Nanobody side chains against an MmcB family DNA repair protein

The site on this MmcB family DNA repair protein from Hyphomicrobiales posed a mixed chemical problem: hydrophobic side chains on helix and strands lay beside acidic loop residues. A binder had to cover the oily surface while leaving the polar groups either hydrated or hydrogen bonded.

Target sequence: MHLPLENRSRPVPRPLRGAMRLLHALGHSTLIEFPLKSGRRADIFALGQAGEIWIVEVKSGVPDFRCDRKWPEYREWCDRLFFAVGPEFPQDILPPDVGILIADEYEAIVLSDAEAMPLPSARRKALTLRFAHLAARRLYTPDDFLIGDADISRFALD

Starting nanobody: DVQLQESGGGSVQAGGSLTLSCTASGLTSSFYLMGWYRQAPGKERELIATIAYRGLTYYKDSVQGRFIITRDNTGDNTKSTVTLQMNRLKPEDTAVYYCNTFDVKRYERTWGQGTRVTVSS

Structure prediction before any mutation:
Amino acid sequence: MHLPLENRSRPVPRPLRGAMRLLHALGHSTLIEFPLKSGRRADIFALGQAGEIWIVEVKSGVPDFRCDRKWPEYREWCDRLFFAVGPEFPQDILPPDVGILIADEYEAIVLSDAEAMPLPSARRKALTLRFAHLAARRLYTPDDFLIGDADISRFALD
Amino acid sequence: DVQLQESGGGSVQAGGSLTLSCTASGLTSSFYLMGWYRQAPGKERELIATIAYRGLTYYKDSVQGRFIITRDNTGDNTKSTVTLQMNRLKPEDTAVYYCNTFDVKRYERTWGQGTRVTVSS
């Protein structure tokens, strides 16, 4: 029995949810669907408390991984690159130098750590600023204008 | 601090079974992964199996279908016991098996003292 889909947003993949929970447990700040200058969007962009940048790419299945021939480009935009995959995903097809998270909707296992490939300082600074601006933009709501202006619309004059 | 108590191990003939057990105490949350690594003489330590708090598991391909990891947690999240049932053992399974906890919040591991497993042909 399926109710009509009232929400048009795409469902969050199960490995994304578990990976996010792991990253938050580590103390990372995260944004999903993070736009890169290459034109691609990182599934998860995570900023560590000391400024280390992780990208976690979620692969829902083998066709998803094999169709993405451009994933190596993400290495230029992070210090560590991980794939997050479900428990049924064959890990032997994943590159040996990328970190691997096995995740479901509740938790994740760090199967292998990613090799750290430090970003140049200027790129790290630019990405950190972009992270901050995007985070602030996603937190912005129309009600924030009303805090700086009259409170009329918040009280719904009706 | 996390403390690990390991038990089990020993010698068996090829085709036999063994059970390893590891109890972790001093846990402070539900964000501890637990599992088993092994190290054969002259080889690097390798991950065999990992289990997360709610039962998400990973097995190395060479043990998939032969080894079964399970986990029992206390309700206050201070103690967990993991069990590794090792079936259809082969001589190449001969190694020292190390219980391991991974504290996700601190990104730190605690290792057991190791348990010898010998599988003779």

All structures and binding effects here came from computation, not measurement. Residues are numbered sequentially along each chain, not by an antibody scheme. Each trial changed the current lead, initially the starting nanobody.

The first trial combined A52I and R54K in the binder's CDR2. A52 had rested against target E107, while R54 touched target Y106 and E107 and made a backbone hydrogen bond to the latter. With both changes, the binder was predicted to grip far worse. No reliable bound arrangement emerged, and the effects of the two changes could not be separated.

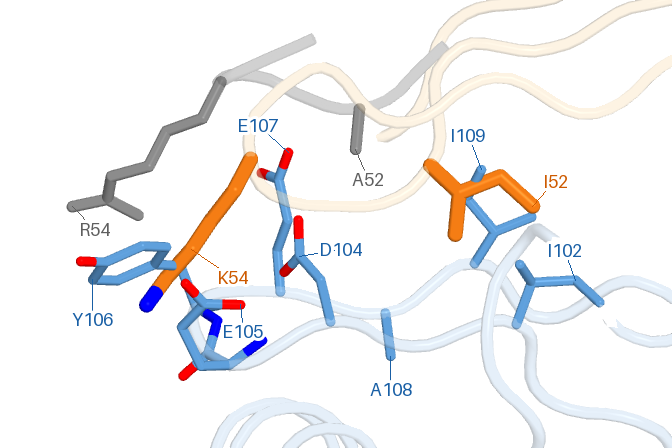
A52I and R54K overlaid on the earlier pose near target Y106, E107 and I109, with old side chains gray, new ones orange and target residues blue. These views use one predicted model apiece and draw its polar contacts as dashes; some don't hold up in repeat predictions, and the text doesn't count them.

Next, A52H alone replaced the binder's alanine beside target E107. As long as it was included, the binder was expected to fall far short of the current lead. Again the binder could not be placed with confidence. Histidine and isoleucine are both much larger than alanine, suggesting that this position had little spare room.

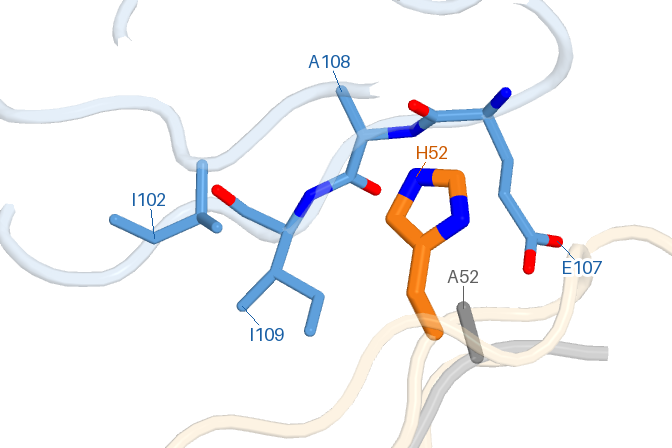
A52H overlaid on the earlier pose near target E107, A108 and I109.

L56Y changed a CDR2 leucine that nestled among target P87, A103, D104, E107, A108 and I109, with a backbone hydrogen bond to E107. With tyrosine introduced, predicted affinity fell sharply. The binding mode became uncertain, perhaps because the rigid ring could not fit the leucine's space.

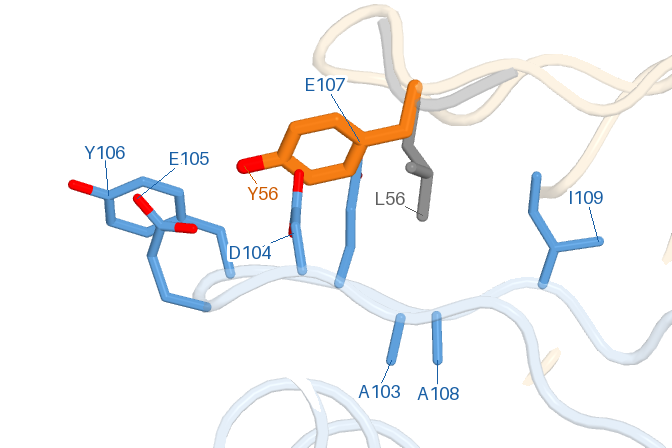
L56Y overlaid on the earlier pose beside target A103 through I109.

M34L altered a binder CDR1 residue with no consistent target contact. The predicted affinity it conferred exceeded that of the current lead, and the change was carried forward. Leucine made no consistent contact either, so the interface did not explain the gain. An effect on the nanobody's internal packing was one possibility.

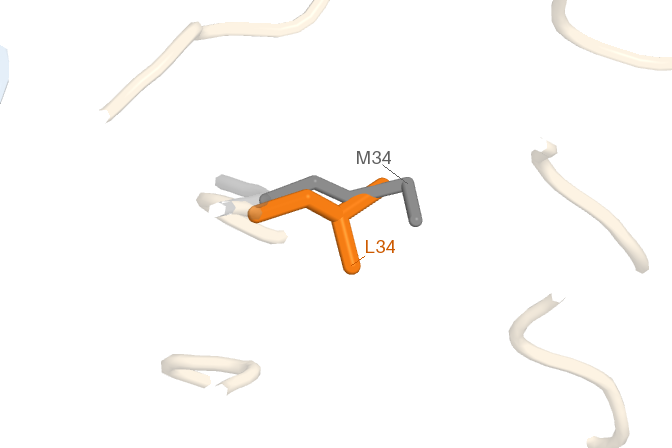
M34L, with no target residue near enough to be drawn.

Y107F removed the hydroxyl from a binder CDR3 tyrosine that touched target L26, W54 and D113 and hydrogen bonded to D113. With this change, the modelled grip was about the same, and the current lead kept its tyrosine. Phenylalanine lost the hydrogen bond but retained those neighbours and added target V110. Either the bond contributed little or the new packing offset its loss.

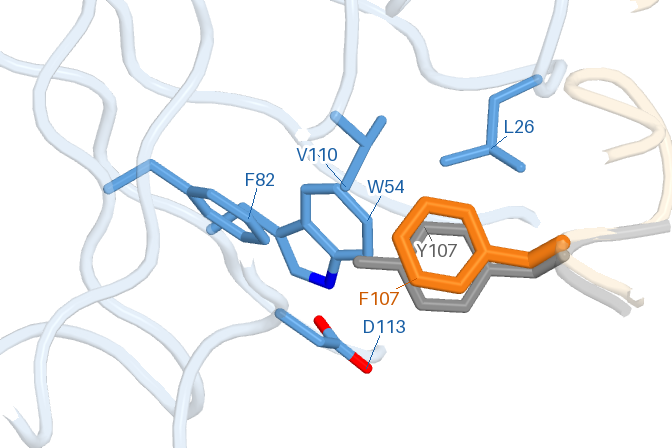
Y107F among target L26, W54, F82, V110 and D113.

Y107F was then paired with Y53R, at a binder CDR2 position that made a backbone hydrogen bond to target E107. With both included, the binder was expected to underperform the current lead. R53 kept that bond, while F107 touched only target W54 and D113. Since Y107F alone had been roughly neutral, the cost probably came from arginine, by itself or in combination.

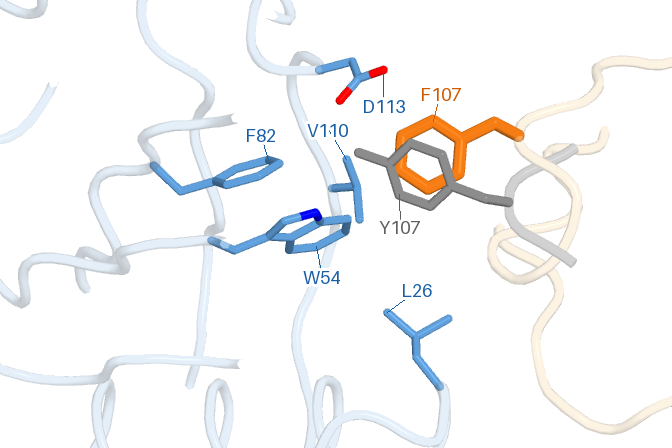
Y107F in the paired variant, with target L26, W54, V110 and D113.

F31I and R54Q came together. Binder F31, in CDR1, had leaned on target A25, and binder R54 on target Y106 and E107. With these changes introduced, computed affinity fell. I31 only grazed A25, and Q54 kept its E107 interactions but lost Y106. Target L26 also traded binder Y107 for V104. Reduced packing at either changed position could have been responsible.

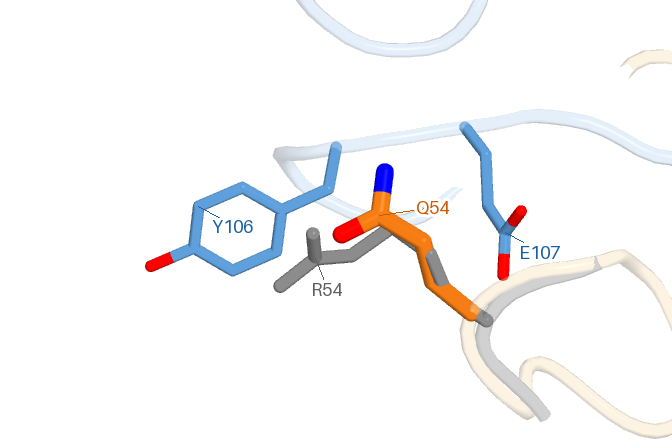
R54Q beside target Y106 and E107.

L56N put an amide in place of the binder leucine enclosed by target P87, A103, I109 and their neighbours. The predicted affinity trailed that of the current lead by a wide margin, with no dependable placement on the target. Asparagine is near leucine in size but costly to strip of water. Together with L56Y, this suggested a need for both hydrophobicity and the proper shape.

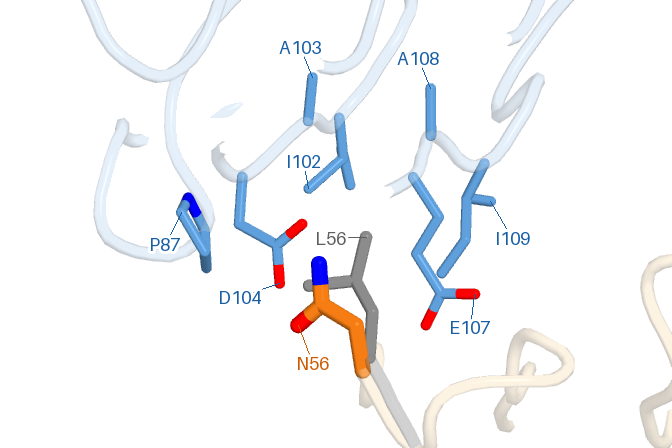
L56N overlaid on the earlier pose among target P87, A103, E107 and I109.

Y53L replaced the binder tyrosine linked to target E107 by a backbone hydrogen bond. With leucine there, the binder was predicted to grip worse. The bond survived, and binder Y58 and V104 gained contacts with target Q91 and L26, respectively, so the contacts left the decline unexplained. Tyrosine may have supported the loop's shape better than leucine or arginine.

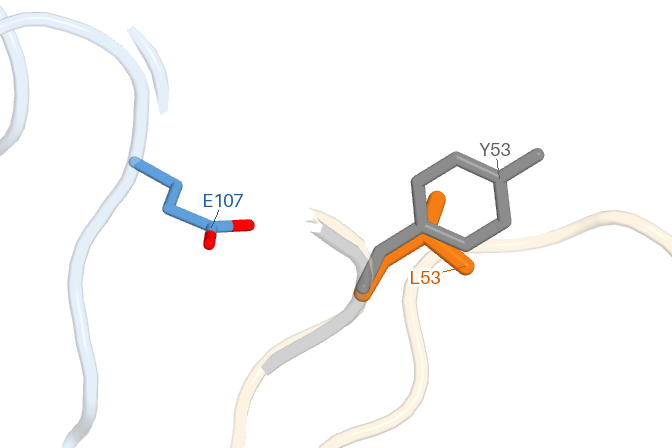
Y53L beside target E107.

T57A trimmed a binder CDR2 threonine that only brushed target I109. As long as alanine was present, the binder was expected to lag behind the current lead. A57 lightly touched target P87 and I109. Elsewhere, binder Y58, V104 and Y107 lost target I102, L22 and L26, respectively, while binder F31 gained L22 and K105 gained L26. Threonine may therefore have helped set how the whole nanobody sat.

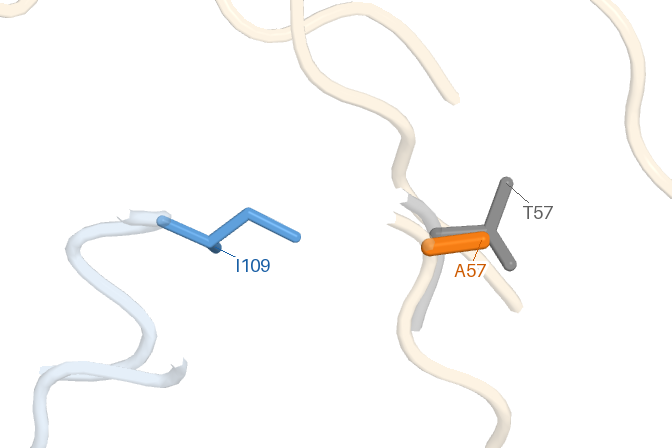
T57A beside target I109.

L33W enlarged a binder CDR1 residue lying against target I109. With tryptophan introduced, modelled affinity dropped steeply. The ring touched target I109 and V110, and binder A52 and V104 gained target I109 and L26, respectively, but binder R54 lost target Y106. Despite the added contacts, the bulk probably strained the fit.

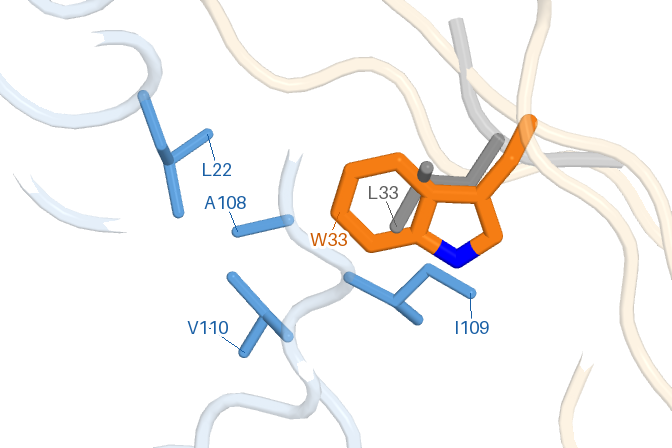
L33W near target L22, A108, I109 and V110.

Y58L changed the binder CDR2 tyrosine covering target I102 and L111. The computed affinity it conferred fell far below that of the current lead. Leucine still reached both residues, but binder Y107 lost target L26 and W54. The broader tyrosine may have held an orientation that let CDR3 settle onto the target.

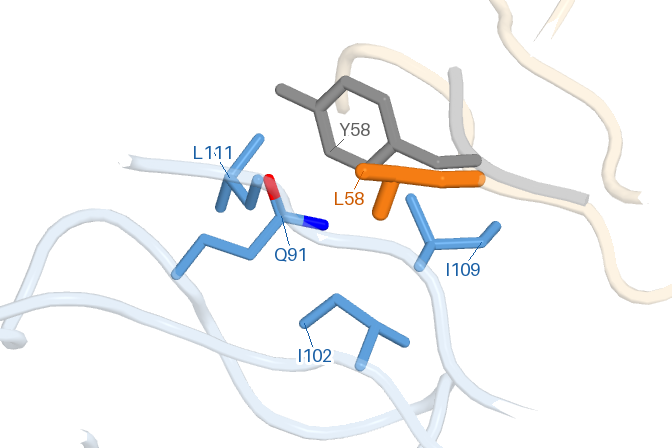
Y58L with target Q91, I102, I109 and L111.

V104A shortened the binder CDR3 valine that met target L22. With this change, the predicted grip was far worse. Alanine merely skimmed target L22 and L26, and binder Y107 lost L26. Valine's branched side chain apparently filled hydrophobic space against the helix that alanine could not.

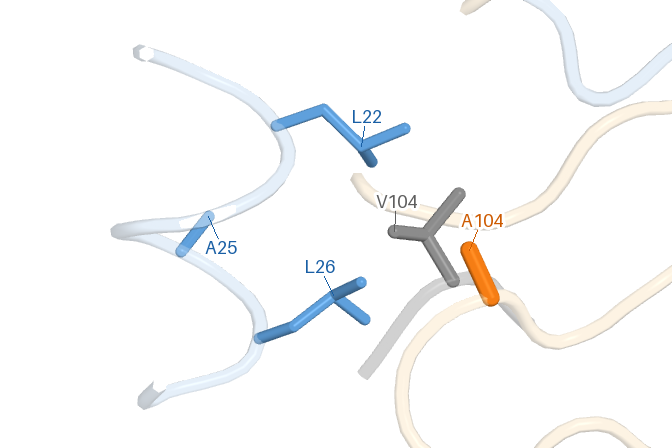
V104A facing target L22, A25 and L26.

F31Q and V104K put polar side chains at the binder positions touching target A25 and L22, respectively. With both included, the binder was expected to underperform the current lead greatly. Q31 scarcely reached A25, while K104 still met L22. Binder R54 lost target Y106 and binder Y58 lost target I102, although binder Y107 gained target V110. An amide and a charge likely suited this nonpolar patch poorly, but neither change was tested alone.

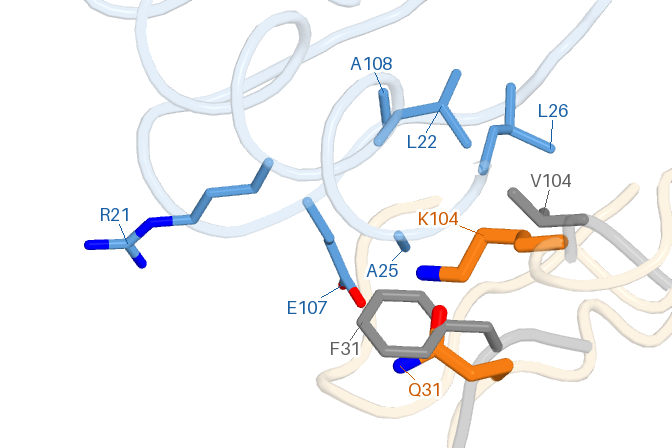
V104K and F31Q near target R21, L22, A25 and L26.

S29N and L33S changed two binder CDR1 residues. S29 had no consistent target contact, while L33 lay against target I109. With the pair introduced, predicted affinity rose, and both were kept. N29 formed no lasting contact and S33 only grazed I109, yet binder A52 now met target I109, framework L47 met target L111, and CDR3 R109 hydrogen bonded to the backbone of target V110. A smaller residue 33 may have allowed closer seating, consistent with the L33W result, though a contribution from S29N could not be excluded.

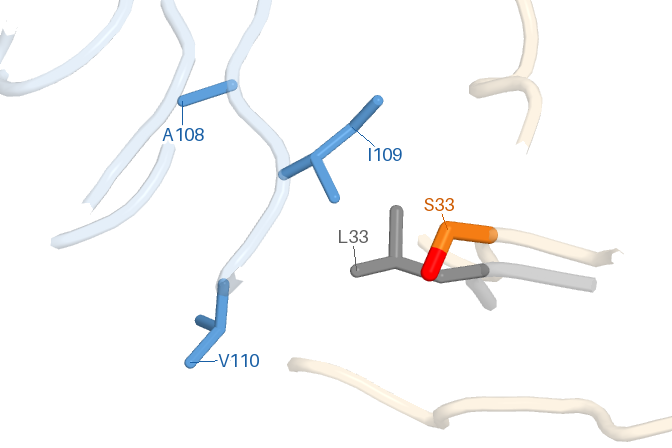
L33S beside target A108, I109 and V110.

The best design overall carried S29N, L33S and M34L. It was predicted to bind better than the starting nanobody, with a confidently modelled interface.

Final sequence: DVQLQESGGGSVQAGGSLTLSCTASGLTNSFYSLGWYRQAPGKERELIATIAYRGLTYYKDSVQGRFIITRDNTGDNTKSTVTLQMNRLKPEDTAVYYCNTFDVKRYERTWGQGTRVTVSS

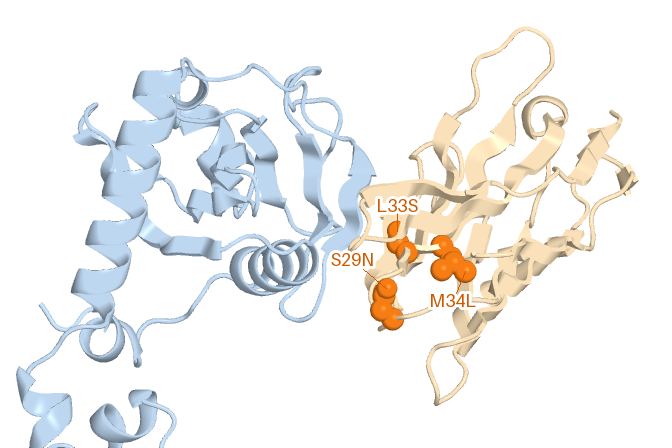
The final complex, with the target pale blue, the binder pale orange and the S29N, L33S and M34L side chains as orange spheres.

The predictions favored a binder whose CDR2 residues 53 to 56 formed backbone hydrogen bonds with target E107. Around these bonds they preferred a small alanine at binder position 52, leucine at 56 among target P87, A103 and I109, tyrosines at 53 and 58, and threonine at 57. Against the target helix they favored hydrophobic valine at binder position 104 and an aromatic ring at 107, whose hydroxyl appeared optional. Leucine was preferred to methionine at 34, outside the contact surface. Support for binder F31, R54, N29 and a small residue at 33 came only from paired changes. The predictions argued against extra bulk at binder positions 33, 52 and 56, a polar residue at 56, and shrunken or polar side chains facing target L22 and A25.